Q: A tyrosine stands out at this site on large ribosomal subunit protein bL9, set in a helix just after a glycine, with a second tyrosine one turn along.

The target sequence is: MKVLFVKEVQGTAKAGDVKEVSPGYARNYLLPKRLAVVADDRAVEQIKQREEANRRRVEKALTEAREAAARLKKLTVTIYAKTGEGGRLFGSVTNADIATQLKREAGLDIDKRKIEVEPPIKSLGPHEVTVQLHTEVTETLRVVVAAQ

The starting binder, a 90-residue minibinder, is: SPMSEGERLERLAELYEEFVRELGDDEVSREFLREFRRKFERARRGGMTRRNRRELKNALGKYEQYFFEKGRLSDRLEDIFDEAFIILDQ

How do they meet?

A: The structures and binding effects here are all model predictions, not experimental findings. That tyrosine is the target's Y25. Binder helix 3 lies against it and the preceding stretch from K19, while helix 4 reaches the target's G24, R27 and N28. Both helices touch the second tyrosine, Y29. Each design makes swaps in the best binder so far, called the reference, and is compared with it.

Q: Do F68K and F85V together reduce how well the binder holds the target?

A: Yes, the predicted hold is greatly reduced. Binder F68, in helix 3, rests on the target's E20, V21 and S22, and F85, in helix 4, on its N28 and Y29. The variant cannot be placed reliably. Losing two broad aromatic surfaces is a plausible cause, though their shares cannot be separated.

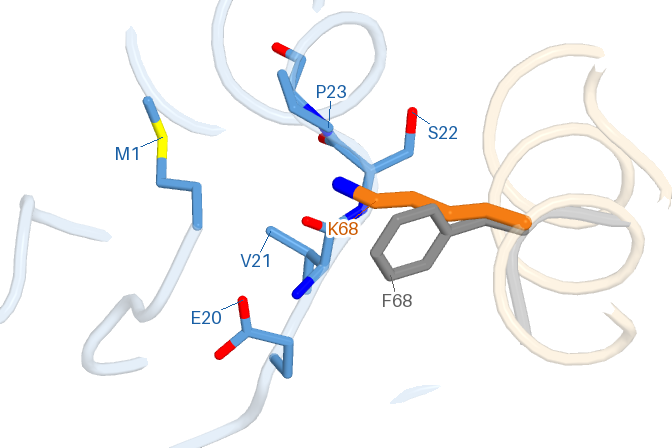
F68K overlaid on the reference pose near target E20, V21 and S22, with the old side chain gray, the new one orange and target residues blue. Throughout, dashed lines are the polar contacts of just the one model drawn; the discussion ignores those that don't recur across predictions.

Q: What's the likely effect of N58L with E64H?

A: A large loss in binding is predicted. In helix 3, N58 hydrogen-bonds to target Y29, while E64 bonds to target S22 and the backbone of Y25. Leucine has no polar side-chain group, and histidine differs from glutamate in shape and charge, but with no dependable pose the cause stays open.

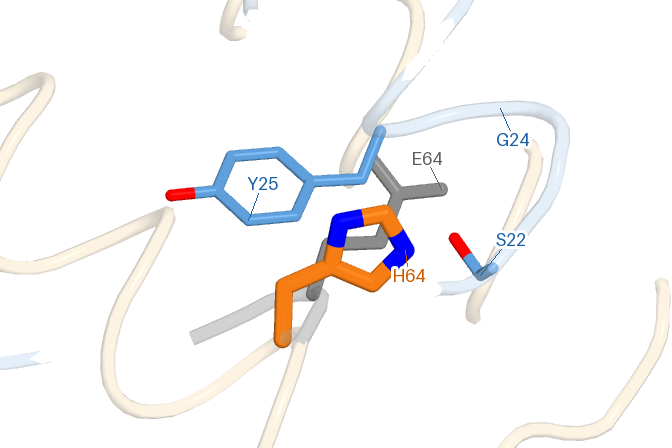
E64H beside target S22, G24 and Y25.

Q: Does the N58K variant outperform the reference at binding?

A: Yes, it is predicted to outperform it. The hydrogen bond to target Y29 disappears and the lysine only grazes that ring. The bond therefore seems dispensable, although the contacts do not explain the gain. N58K is carried forward into the reference.

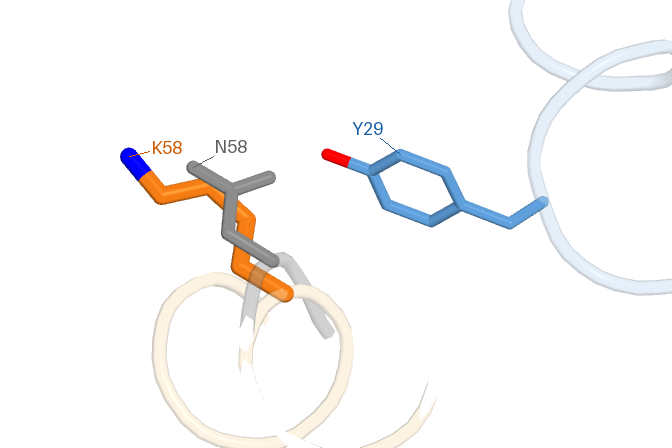
N58K beside target Y29.

Q: What does F68Y with D89L do to binding?

A: It weakens predicted binding. Binder Y68 keeps the phenylalanine's contacts with target V21, S22 and P23 but loses E20. Near the end of helix 4, D89 only brushes target N28, and leucine there finds no lasting partner. Either the added hydroxyl or an exposed greasy side chain could be the cost.

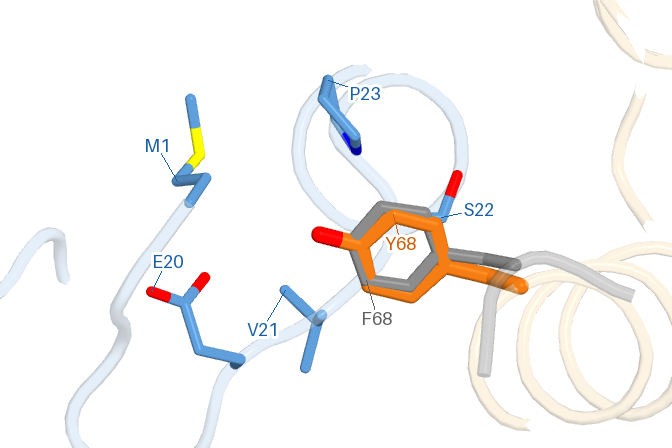
F68Y with target E20, V21, S22 and P23.

Q: Do K58R and E69N loosen the binder's hold?

A: Yes, the modelled hold is much looser. Arginine at 58 skims target Y29 just as lysine does. At 69, also in helix 3, glutamate's salt bridge to target K19 gives way to a faint touch on E20 from the shorter, neutral asparagine. Binder E64 also loses its bond to the target's Y25 backbone. The missing charge pair is a reasonable suspect, but neither swap is tested alone.

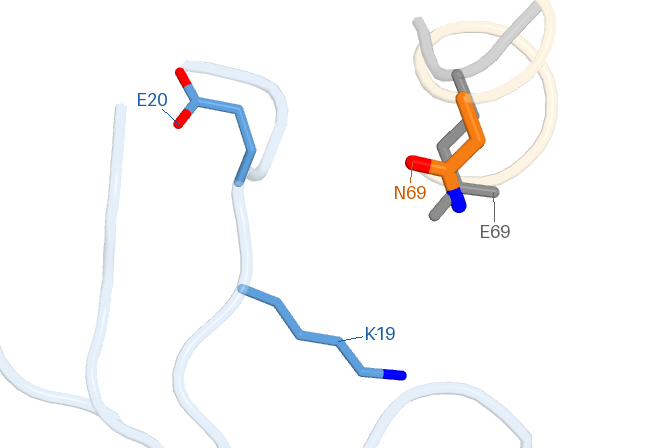
E69N near target K19 and E20.

Q: What's the likely effect of L73A with E78P?

A: Likely a steep loss, by the prediction. Binder L73, in a loop, has only slight contact with target S22, while E78, in helix 4, forms a salt bridge with target R27. No clear bound arrangement emerges for the variant. Proline removes the charge and may distort the helix, though the smaller loop residue could matter too.

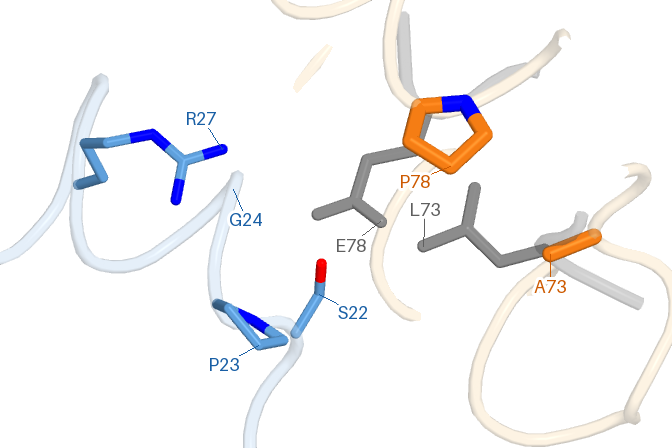
E78P and L73A overlaid on the reference pose near target S22, P23, G24 and R27.

Q: Does the E64I variant bind better than the reference?

A: No, it is predicted to underperform by a wide margin. Binder E64 nestles against target S22, G24 and Y25, where a backbone amide near the start of a helix is a natural partner for a carboxylate. Isoleucine cannot make its hydrogen bonds, and the variant has no settled pose. This reference appears to depend on them.

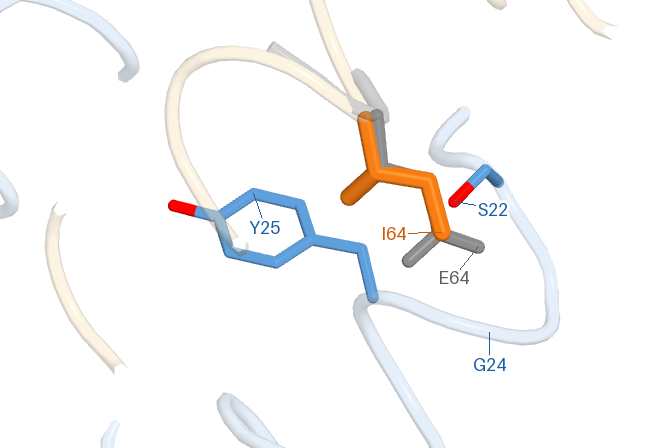
E64I beside target S22, G24 and Y25.

Q: What does F85I do to binding?

A: It sharply weakens computed binding. The binder's F85 ring lies against target N28 and Y29, and with isoleucine the binder's placement becomes uncertain. Both residues are hydrophobic, so the reach and flat face of the ring probably matter here.

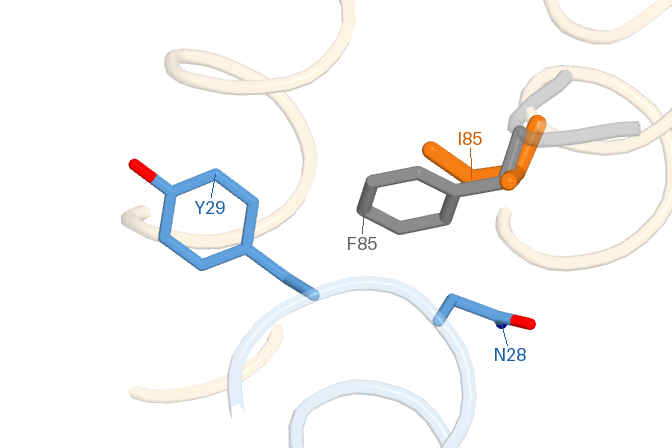
F85I beside target N28 and Y29.

Q: Does pairing F68Y with F85L reduce the hold?

A: Yes, the expected hold falls a long way. The two binder phenylalanines cover the target's E20 to P23 and its N28 and Y29, and their replacements yield no trustworthy pose. This fits a need for a ring at 85, but F68Y also appears in an earlier weaker design and may contribute.

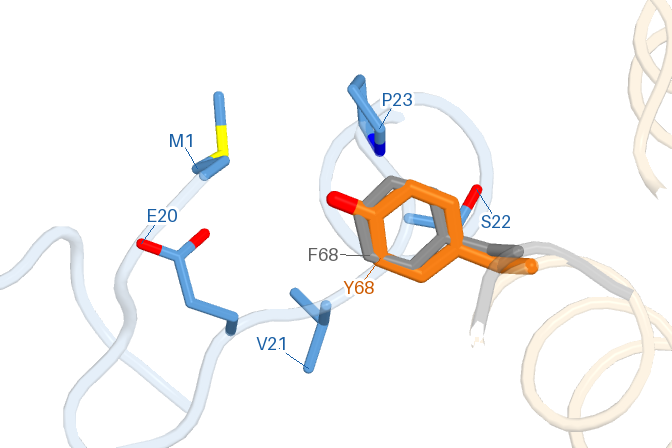
F68Y near target E20, V21, S22 and P23.

Q: What's the likely effect of E64F?

A: A large predicted loss in binding. Phenylalanine gives up glutamate's hydrogen bonds to target S22 and the Y25 backbone, and no convincing pose shows any new contacts. With the rest of this reference unchanged, hydrophobic bulk at 64 apparently does not make up for those bonds.

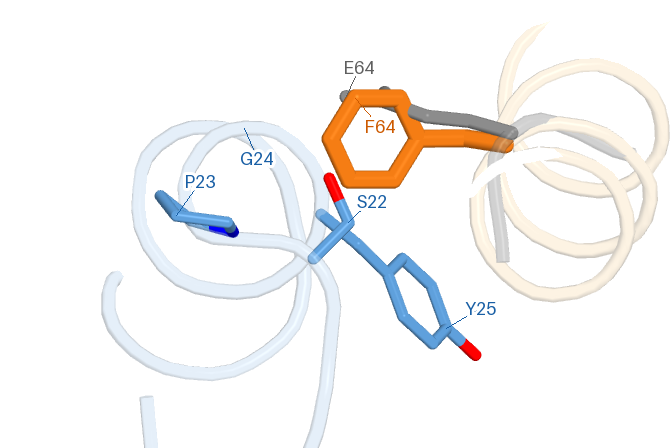
E64F overlaid on the reference pose near target S22, P23, G24 and Y25.

Q: Does the K57V variant outperform the reference?

A: No, it underperforms in predicted binding. K57, in helix 3, leans on target Y29 but sits near the like charge of target K33. Valine removes that possible repulsion and still touches Y29, yet binder F85 loses its own contact with that ring. This indirect loss may outweigh any relief.

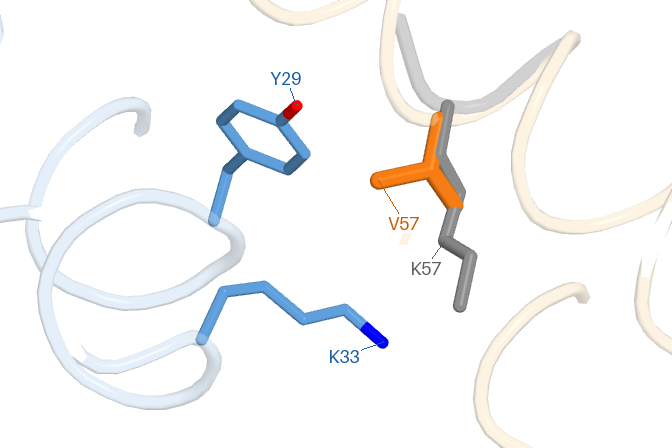
K57V with target Y29 and K33.

Q: What does E64I combined with D82V do to binding?

A: It greatly strengthens predicted binding, and both swaps join N58K in the reference. Binder I64 gives up glutamate's hydrogen bonds and sits against target Y25. In helix 4, V82 rests on target N28, replacing aspartate's hydrogen bond to that residue and its salt bridge to target R27.

The binder also shifts. Its R54 and K58 now reach target Q10, and its G61 backbone bonds to target T12. In exchange, binder K57 leaves target Y29, and binder Q65 loses target V21 and the S22 backbone.

Since E64I alone fares so poorly, D82V makes the difference in that background, though its effect by itself is unknown. Perhaps releasing both polar attachments lets the binder settle where the two nonpolar side chains fit.

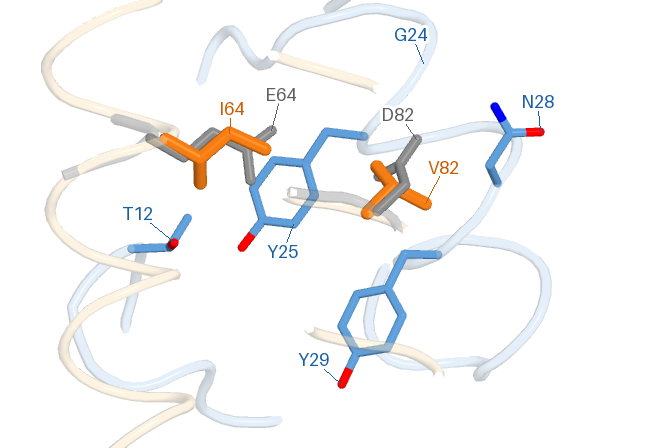
E64I and D82V near target T12, G24, Y25, N28 and Y29, with the earlier binder overlaid on the variant's pose.

Q: Does E78Y reduce how well the binder holds on?

A: Yes, the predicted hold is far weaker. In the shifted reference, binder E78 lies against target G24 and hydrogen-bonds to its backbone and to target S22. With tyrosine the binder adopts another pose, in which Y78 meets target V6, K7 and R34 and bonds to the R34 backbone. A bulky neutral ring probably cannot stand in for a carboxylate at the start of the target helix.

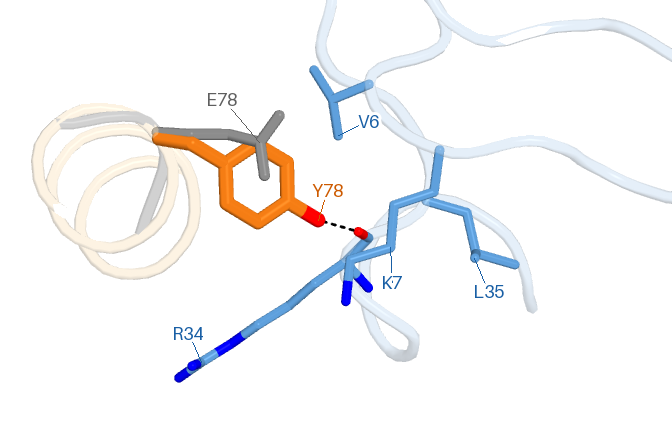
E78Y near target V6, K7 and R34, with the earlier binder overlaid on the variant's pose.

Q: What's the likely effect of K58Q?

A: Likely no real change in modelled binding. Lysine and glutamine both lie against target Q10, which suggests that this contact does not need a positive charge. The reference keeps K58.

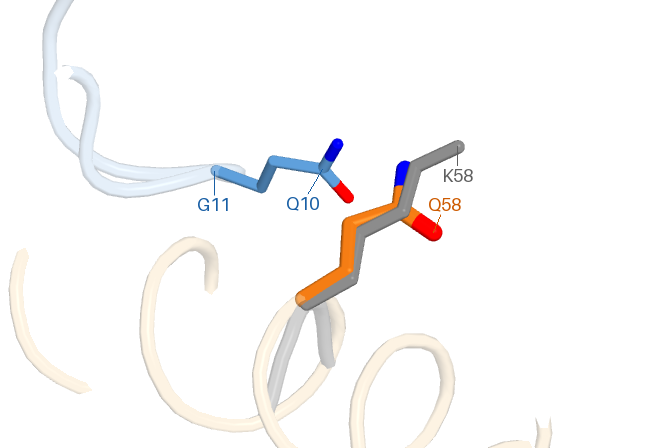
K58Q beside target Q10 and G11.

Q: Does the variant with E78L and V82T outperform the reference?

A: No, its computed binding is far poorer. Binder position 78 leaves target S22 and G24, position 82 leaves target N28, and both land on target R34 in a different pose. Leucine's inability to make glutamate's hydrogen bonds may explain this, although the more polar threonine could contribute.

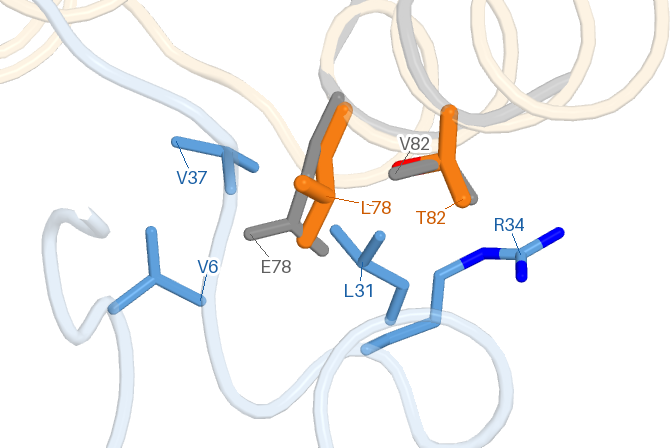
E78L and V82T near target V6, L31, R34 and V37, with the earlier binder overlaid on the variant's pose.

Q: What does E78K do to binding?

A: It weakens predicted binding severely, leaving no well-defined pose. Lysine's side chain cannot accept hydrogen bonds from target S22 or the G24 backbone as glutamate can. The start of a helix also tends to favor negative charge, so the reversal probably suits this spot badly.

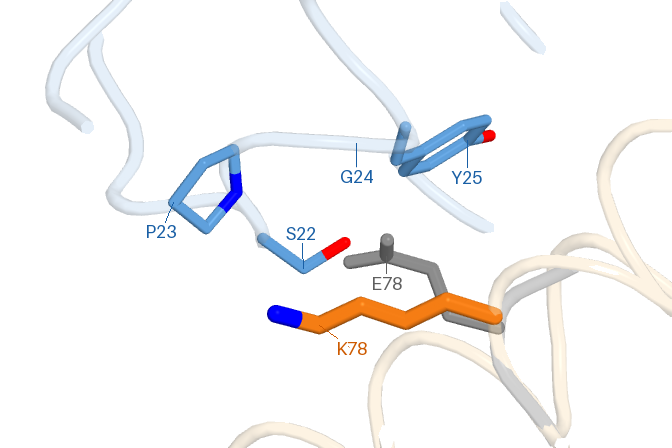
E78K overlaid on the reference pose near target S22, P23, G24 and Y25.

Q: Do K62Y and L73T reduce the hold?

A: Yes, the modelled hold is much reduced. K62, in helix 3, lies against target G11, and binder L73 only grazes target S22. The variant's position on the target is unresolved. Tyrosine might crowd the target's loop, or threonine might unsettle the binder's, but these contacts do not decide it.

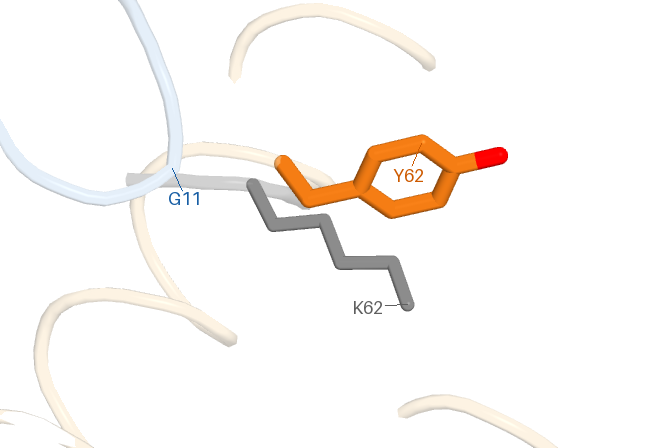
K62Y beside target G11.

Q: What's the likely effect of Q65F with E78V?

A: A heavy loss in binding is expected. Q65, in helix 3, hydrogen-bonds to the target's E20 backbone, and binder E78 to target S22 and G24. Neither new side chain can do that. The binder moves, putting F65 on target L4, V18, D41 and V44, and V78 on target V6. The result matches the other swaps at 78, so the part Q65F plays is unclear.

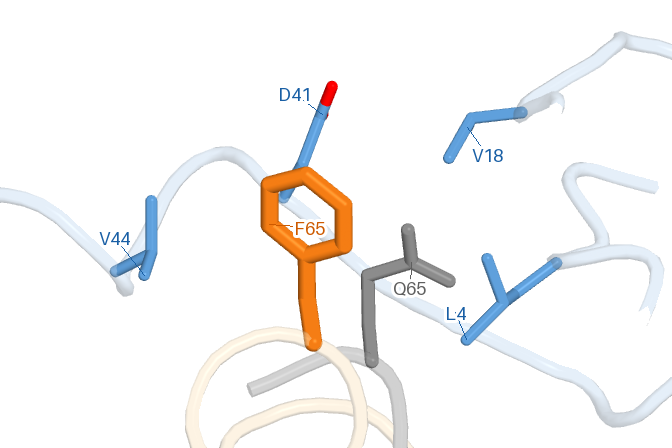
Q65F near target L4, V18, D41 and V44, with the earlier binder overlaid on the variant's pose.

Q: Which design comes out best overall?

A: The one carrying N58K, E64I and D82V, which has a confidently modelled interface and is predicted to bind far better than the start. Its sequence is: SPMSEGERLERLAELYEEFVRELGDDEVSREFLREFRRKFERARRGGMTRRNRRELKKALGKYIQYFFEKGRLSDRLEDIFVEAFIILDQ

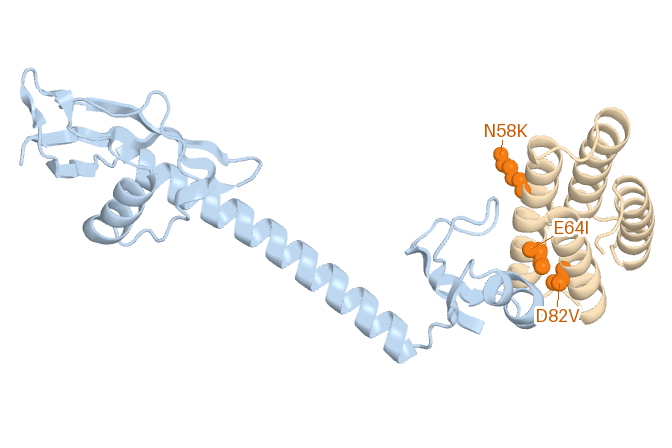
The whole final complex, with the target pale blue, the binder pale orange and the side chains that differ from the start as orange spheres.

Q: What does this target want from a binder?

A: The predictions favor a polar anchor surrounded by nonpolar packing. The anchor is binder E78, bonding to target S22 and the G24 backbone. Around it they favor phenylalanine at 85 against the target's Y25 and Y29, and the pairing of isoleucine at 64 with valine at 82, on the target's Y25 and N28. Phenylalanine at 68, over target E20 to S22, also looks preferable, though it is never swapped alone.

At the edges, binder R54, K58, G61 and K62 meet the target's Q10 to T12 loop, with lysine or glutamine serving alike at 58. Binder Q65 and D89 add hydrogen bonds to the target's E20 backbone and Y29.

The predictions disfavor replacing the carboxylate at 78, trading the ring at 85 for a smaller aliphatic side chain, and making 64 hydrophobic while 82 remains aspartate. Those last two positions are best judged together, because the same swap at 64 fares very differently depending on what sits at 82.